# Side-chain changes in a minibinder against UPF0340 protein CLOSBL4_0917

Target, the bacterial UPF0340 protein CLOSBL4_0917: MKSFEELHQQAKMAAAELLEAAHVKAGQLMVVGCSSSEVVGKKIGTDSSLKAAQEIFSGIYEETQKRGIYLAAQCCEHLNRSLILPQEAAEKFHYEQVNVVPQPHAGGSFATTAYQTFEHPVAVEEIQADCGMDIGGTLIGMHLKRVAVPTRLSIDHIGEAILICARTRAKYVGGPRAHYDDRLM

Starting binder, 63 residues: SKDISLEDFLFFLKSLAEQGKANQLVTNIGAEEQIKKFSKKEKKEVAKVLLEYYGKEFVDYYI

Computed backbone of the complex, before any changes:
Amino acid sequence: MKSFEELHQQAKMAAAELLEAAHVKAGQLMVVGCSSSEVVGKKIGTDSSLKAAQEIFSGIYEETQKRGIYLAAQCCEHLNRSLILPQEAAEKFHYEQVNVVPQPHAGGSFATTAYQTFEHPVAVEEIQADCGMDIGGTLIGMHLKRVAVPTRLSIDHIGEAILICARTRAKYVGGPRAHYDDRLM
Amino acid sequence: SKDISLEDFLFFLKSLAEQGKANQLVTNIGAEEQIKKFSKKEKKEVAKVLLEYYGKEFVDYYI
């Protein structure tokens, strides 16, 4: 099993790599879903899962903060995979606030960490993020802008959890006669 | 373990895209694992559906 410091570095490196590959700009939004239990495996106790989530969150948050990118943390299915994000972001993107406060056992350790870290956290039911990291099969696709495009990074796991990343691109519209801007591909 | 027939899997891919839920394929670990299990001939059929309903990037990623 990876140490907590190694988890932090893995998550930080993955976030930096994705944000560069997806060409995400300041003011845009990244969604992350993280199953800390998948990260640590079932042979590690609940306290280890919370610490893992905290280290992964801090690694990702360092990279998004450095780049002026908003971070949204997905809750588990018990909270309808709702998102925790800064109030400023929810207002900017016109997302309606809903009422739920994630807990380690209802929402998950990653979303709980986000809620405890953001100065003005809010919950919303759905977002349209510009890119995303799915750590442990949490199913973030419903929270990505169309079109979500799968993106391979240099690593494919965080700890023991499978890492799946996505960028987004503008949807092509029109048929055979349409002309497209290559910069939006 | 549970394997899905090619016919049922192609129907799943088409249905997902037609429902406007194509984004949900990206995070679906089970779908990725199932594609890896298909034969070379079967992957060609998957690639045709991916190209038509999802786009070239999906073919490049999964095939």

The site combines target strand residues, including D134, V147 to P150, I164, A166, R167 and R169, with loop residues such as G137, L139 to M142, L144 to R146, R152 and I162. The binder meets it with N23, Q24 and V26 on helix 2, T27 in the following loop, I29 on helix 3, and E57, F58 and Y61 on helix 5. Throughout, residues numbered above 100 belong to the target and the rest to the binder.

All structures and effects on binding here are computed predictions, not measurements. Each mutant is built on, and compared with, the best design so far, called the current lead.

## V to F at position 26

This mutant underperforms in silico by a wide margin. V26 rests against the target's A148 and P150, and with phenylalanine the binder has no reliable placement. The ring is probably too bulky for that space.

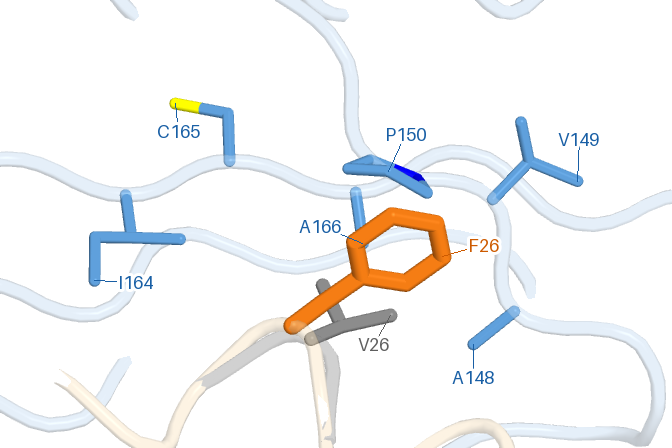
V to F at position 26, overlaid on the earlier pose near A148, P150 and I164, with the old side chain gray, the new one orange and target residues blue. These views use one predicted model apiece and draw its polar contacts as dashes; the description keeps to bonds found in a majority of the models.

## I to D at position 29

The change is a large predicted loss. I29 lies against the target's G137 and I162, whereas the aspartate mutant cannot be docked with confidence. A charge is likely costly on this nonpolar patch.

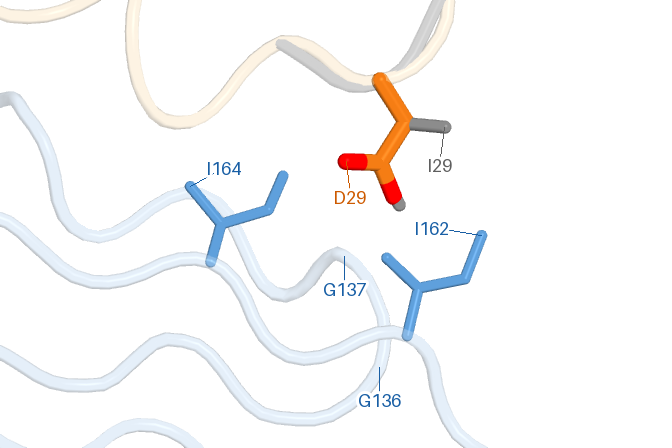
I to D at position 29, overlaid on the earlier pose near G137 and I162.

## N to Q at position 23 and Y to D at position 54

The pair is far inferior by the score and yields no dependable complex. N23 hydrogen-bonds to the target backbone at L144, K145 and A148, while Y54 only grazes R169. Glutamine's extra length may misplace the amide, though the two changes cannot be separated.

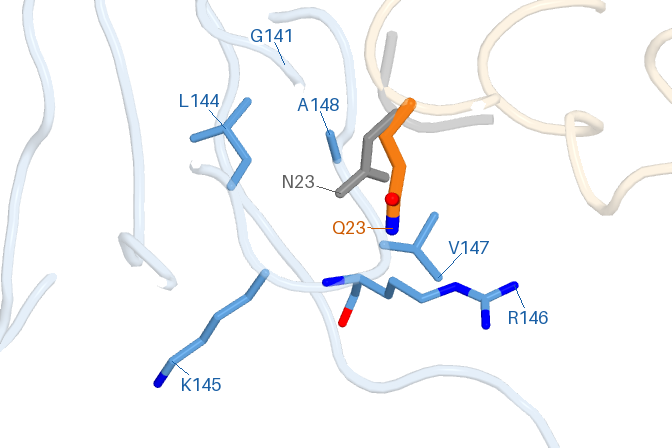
N to Q at position 23, with target L144, K145 and A148.

## Y to S at position 61

Serine is computed to be strongly unfavorable, leaving the binding mode uncertain. Y61 covers the target's P150 and R152, and its backbone hydrogen-bonds to R152. Serine could still offer that backbone bond, so the missing ring is the likelier cause.

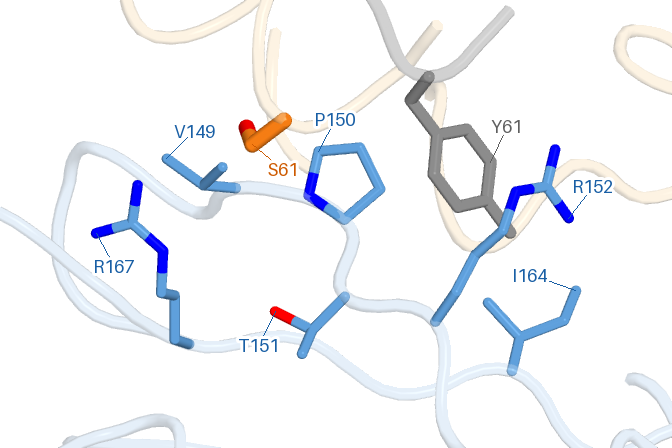
Y to S at position 61, overlaid on the earlier pose near P150 and R152.

## N to H at position 23

Histidine is predicted to destabilize the complex severely, and no trustworthy pose emerges. It can form hydrogen bonds, but its rigid ring probably cannot match the way the small amide fits the backbone of L144, K145 and A148.

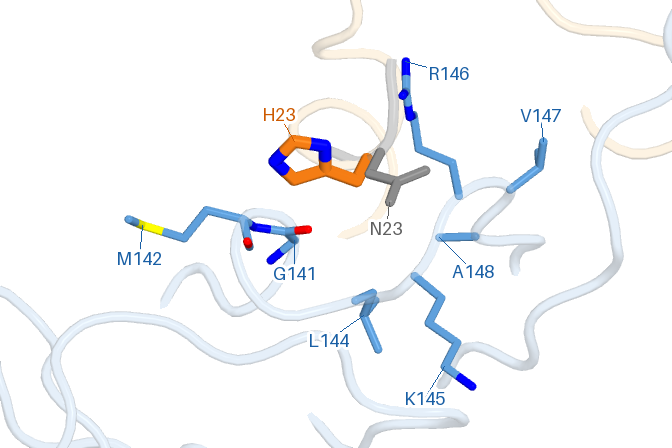
N to H at position 23, overlaid on the earlier pose near L144, K145 and A148.

## V to L at position 26 and Y to Q at position 61

Together these give a large predicted loss, with no credible docking. Both original residues touch the target's P150. One change adds bulk and the other swaps a ring for a polar chain, and either could be responsible.

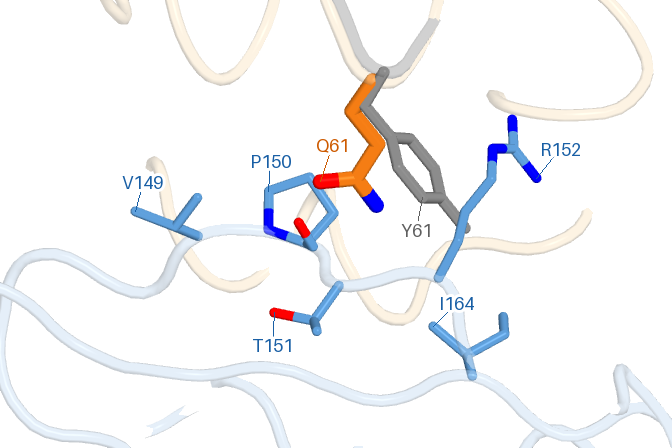
Y to Q at position 61, overlaid on the earlier pose near P150 and R152.

## T to S at position 27 and F to W at position 58

This mutant is about level with the current lead in silico and is not kept. T27 sits against D134 and I140; serine hydrogen-bonds to D134 and the I140 backbone and touches L139. W58 retains phenylalanine's contact with P150 and adds packing and a hydrogen bond to the backbone at A148.

Meanwhile, the binder's V26 trades A148 and P150 for A166, and N23 leaves R146. The new bonds and lost packing may cancel.

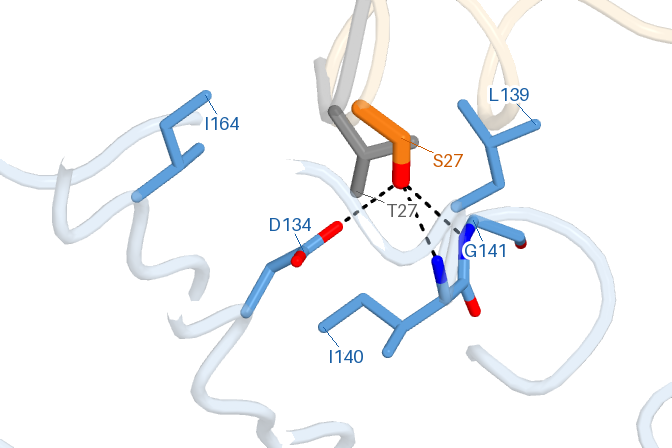
T to S at position 27, with target D134, L139 and I140.

## Y to F at position 61

Phenylalanine outperforms tyrosine in silico and enters the current lead. The ring stays on P150 and R152 and now reaches T151 and I164, although the backbone bond to R152 is absent from this model. The binder's V26 also picks up V149, and N28 meets L139. Dropping the hydroxyl plausibly lets the ring settle onto nonpolar surface.

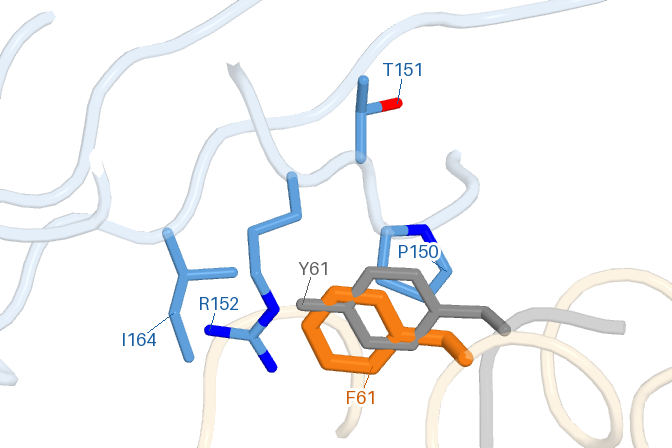
Y to F at position 61, with target P150, T151, R152 and I164.

## F to Y at position 58

The change is a predicted gain and is carried forward. F58 touches V149 and P150 in the current lead; tyrosine lies on A148 and P150 and hydrogen-bonds to the A148 backbone. F61 loses contact with I164. Here a hydroxyl has a partner, which probably explains why it helps at 58 but is dispensable at 61.

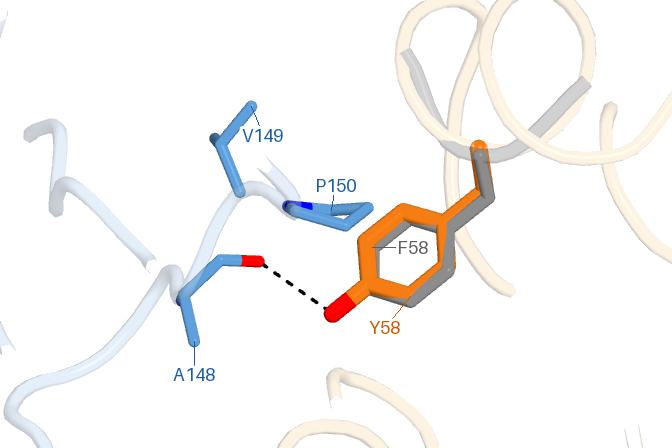
F to Y at position 58, with target A148, V149 and P150.

## I to V at position 29 and E to L at position 32

This pair is far superior by the score, and both changes join the current lead. V29 keeps isoleucine's contacts with G137 and I162. Position 32 gives up a salt bridge with R152 for a leucine that only brushes I164.

Elsewhere in the binder, V26 gains A166, Y58 gains V149, and E57 forms a salt bridge with R167. The local contacts do not explain so large an effect. The binder may seat better overall, but neither change can be credited alone.

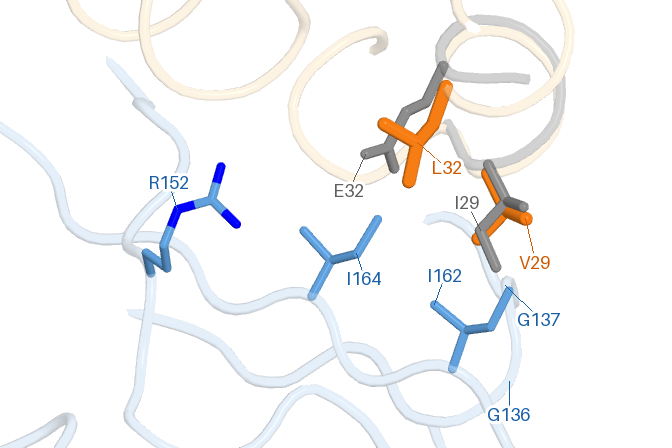
I to V at position 29 and E to L at position 32, with target G137, R152, I162 and I164.

## N to F at position 23 and Y to S at position 58

The combination is computed to be highly unfavorable. F23 lies on G141 and M142, without asparagine's hydrogen bonds to the target backbone. S58 loses the bond to A148 and scarcely reaches P150. T27 gains a bond to the I140 backbone, but Q24 and V26 shed packing. Two likely anchors go at once, so their shares are unknown.

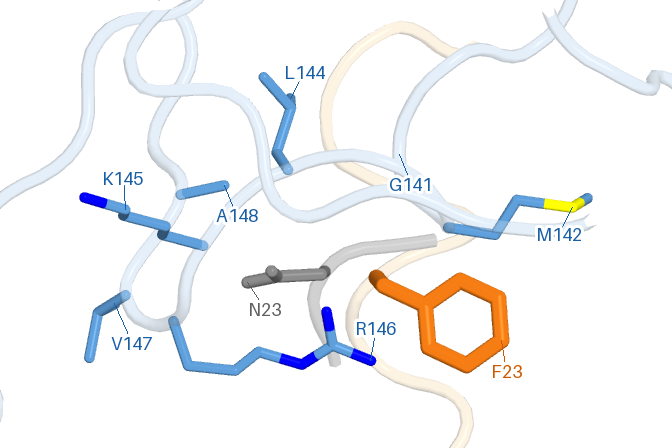
N to F at position 23, with target G141, M142, L144, K145 and A148.

## L to M at position 32 and F to M at position 61

These changes underperform in silico, plainly but not drastically. M32 makes fuller contact than leucine, against I162 and I164. M61 touches P150, T151 and R152 but lacks the I164 contact and backbone bond to R152 that F61 has in the current lead.

Despite some new contacts nearby, E57 loses its salt bridge with R169, and Y58 slips off A148 and V149. A flexible chain at 61 may brace helix 5 less well than a ring, though M32 could also contribute.

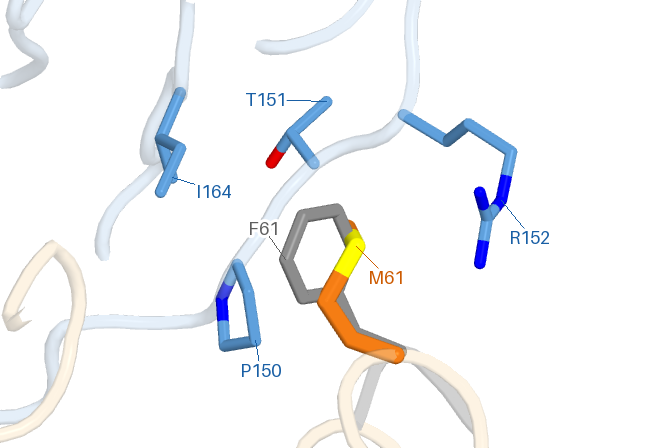
F to M at position 61, with target P150, T151, R152 and I164.

## Y to W at position 58 and D to N at position 60

The result is a large predicted loss. W58 keeps the bond to the A148 backbone and the P150 contact but no longer packs against A148 or V149. Position 60 hardly touches R152 as either residue. V26 also loses V149, and V29 loses G137.

The larger ring may shift the binder, or the charge removed near R152 may matter. Either way, retaining the A148 bond is not enough.

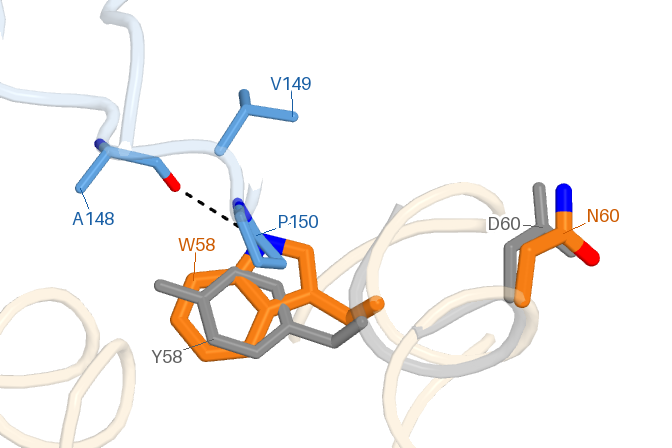
Y to W at position 58 and D to N at position 60, with target A148, V149 and P150.

## V to L at position 26

Leucine on its own is much inferior by the score. Valine nests among A148, V149, P150 and A166; leucine keeps the last two but exchanges the others for I164. N23 and T27 gain contacts, while N28 leaves L139 and V29 leaves G137 and I162. The extra carbon appears to pry the neighboring binder segment away.

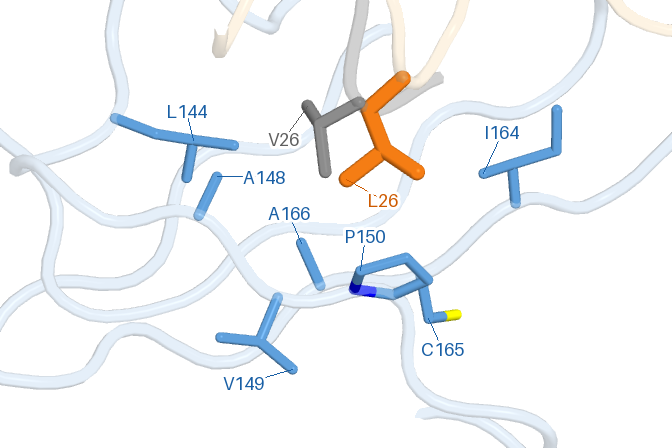
V to L at position 26, with target A148, V149, P150, I164 and A166.

## V to Y at position 26

Tyrosine is predicted to destabilize the complex greatly, and no reliable pose remains. As with phenylalanine and leucine, the likely problem is excess volume where valine fits between A148, P150 and A166.

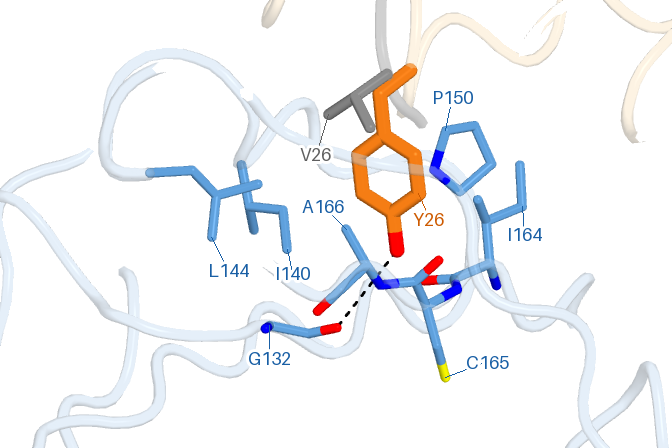
V to Y at position 26, with target I140, L144, P150, I164 and A166.

## T to L at position 27

The mutant falls far behind in silico and has no well-defined placement. In the current lead, T27 hydrogen-bonds to D134 and packs against D134, I140 and I164. Leucine adds bulk and removes the hydroxyl that serine preserved, which suggests a need for a small polar residue.

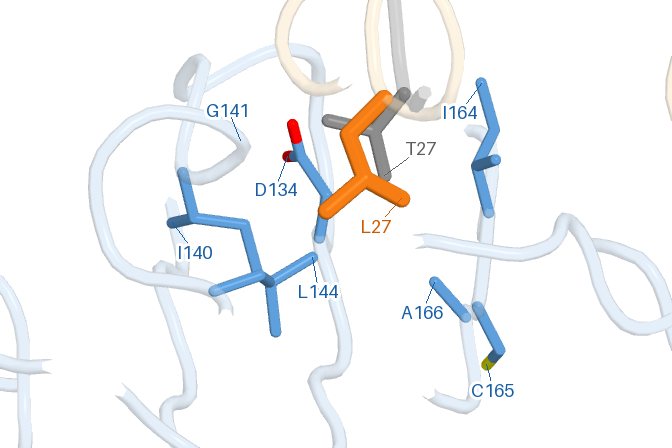
T to L at position 27, with target D134, I140 and I164.

## F to S at position 61

Serine is computed to be very unfavorable, and the complex is not confidently modelled. F61 spans P150, R152 and I164, which so short a side chain cannot cover. This matches the earlier replacement of tyrosine by serine.

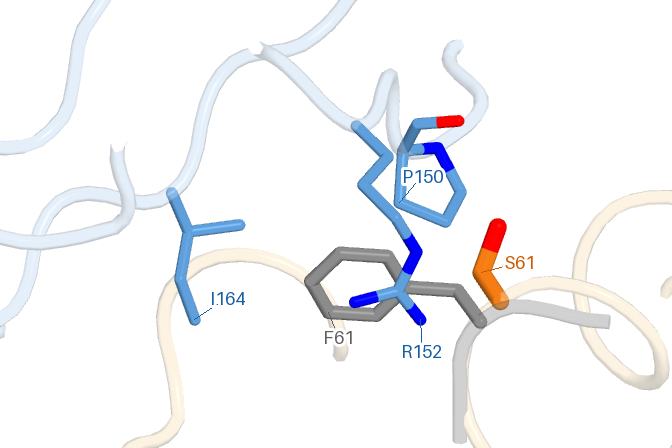
F to S at position 61, overlaid on the earlier pose near P150, R152 and I164.

## The best design and what the target wants

The best design carries I to V at position 29, E to L at position 32, F to Y at position 58 and Y to F at position 61. It far outperforms the start in silico, with a confidently predicted interface.

Final binder: SKDISLEDFLFFLKSLAEQGKANQLVTNVGALEQIKKFSKKEKKEVAKVLLEYYGKEYVDFYI

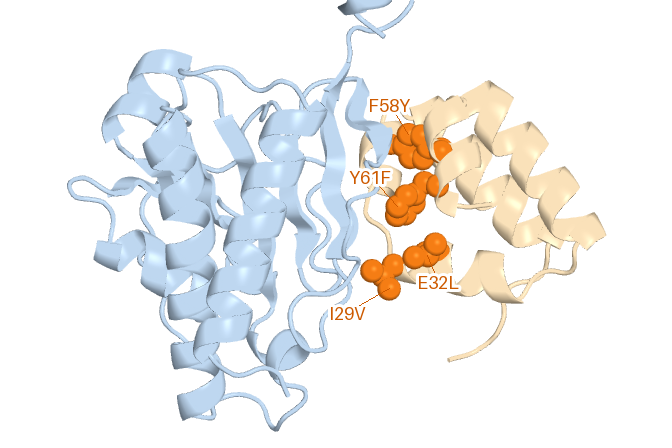
The whole final complex, with the target pale blue, the binder pale orange and side chains that differ from the start as orange spheres.

The predictions favor a binder that hydrogen-bonds to the target's exposed backbone and fits closely around P150. They support asparagine at 23 for the backbone of L144, K145 and A148, compact valine at 26, and a small hydroxyl-bearing residue at 27 facing D134. On helix 5, they favor tyrosine at 58, which both packs and bonds to A148, and phenylalanine at 61 across P150, R152 and I164.

Nonpolar valine at 29 and leucine at 32 are favored as a pair, near I162 and I164. E57 forms modelled salt bridges with R167 and R169, although no mutant tests it. The predictions argue against replacing N23, enlarging 26, putting a bulky nonpolar residue at 27 or an acid at 29, and removing the ring at 61.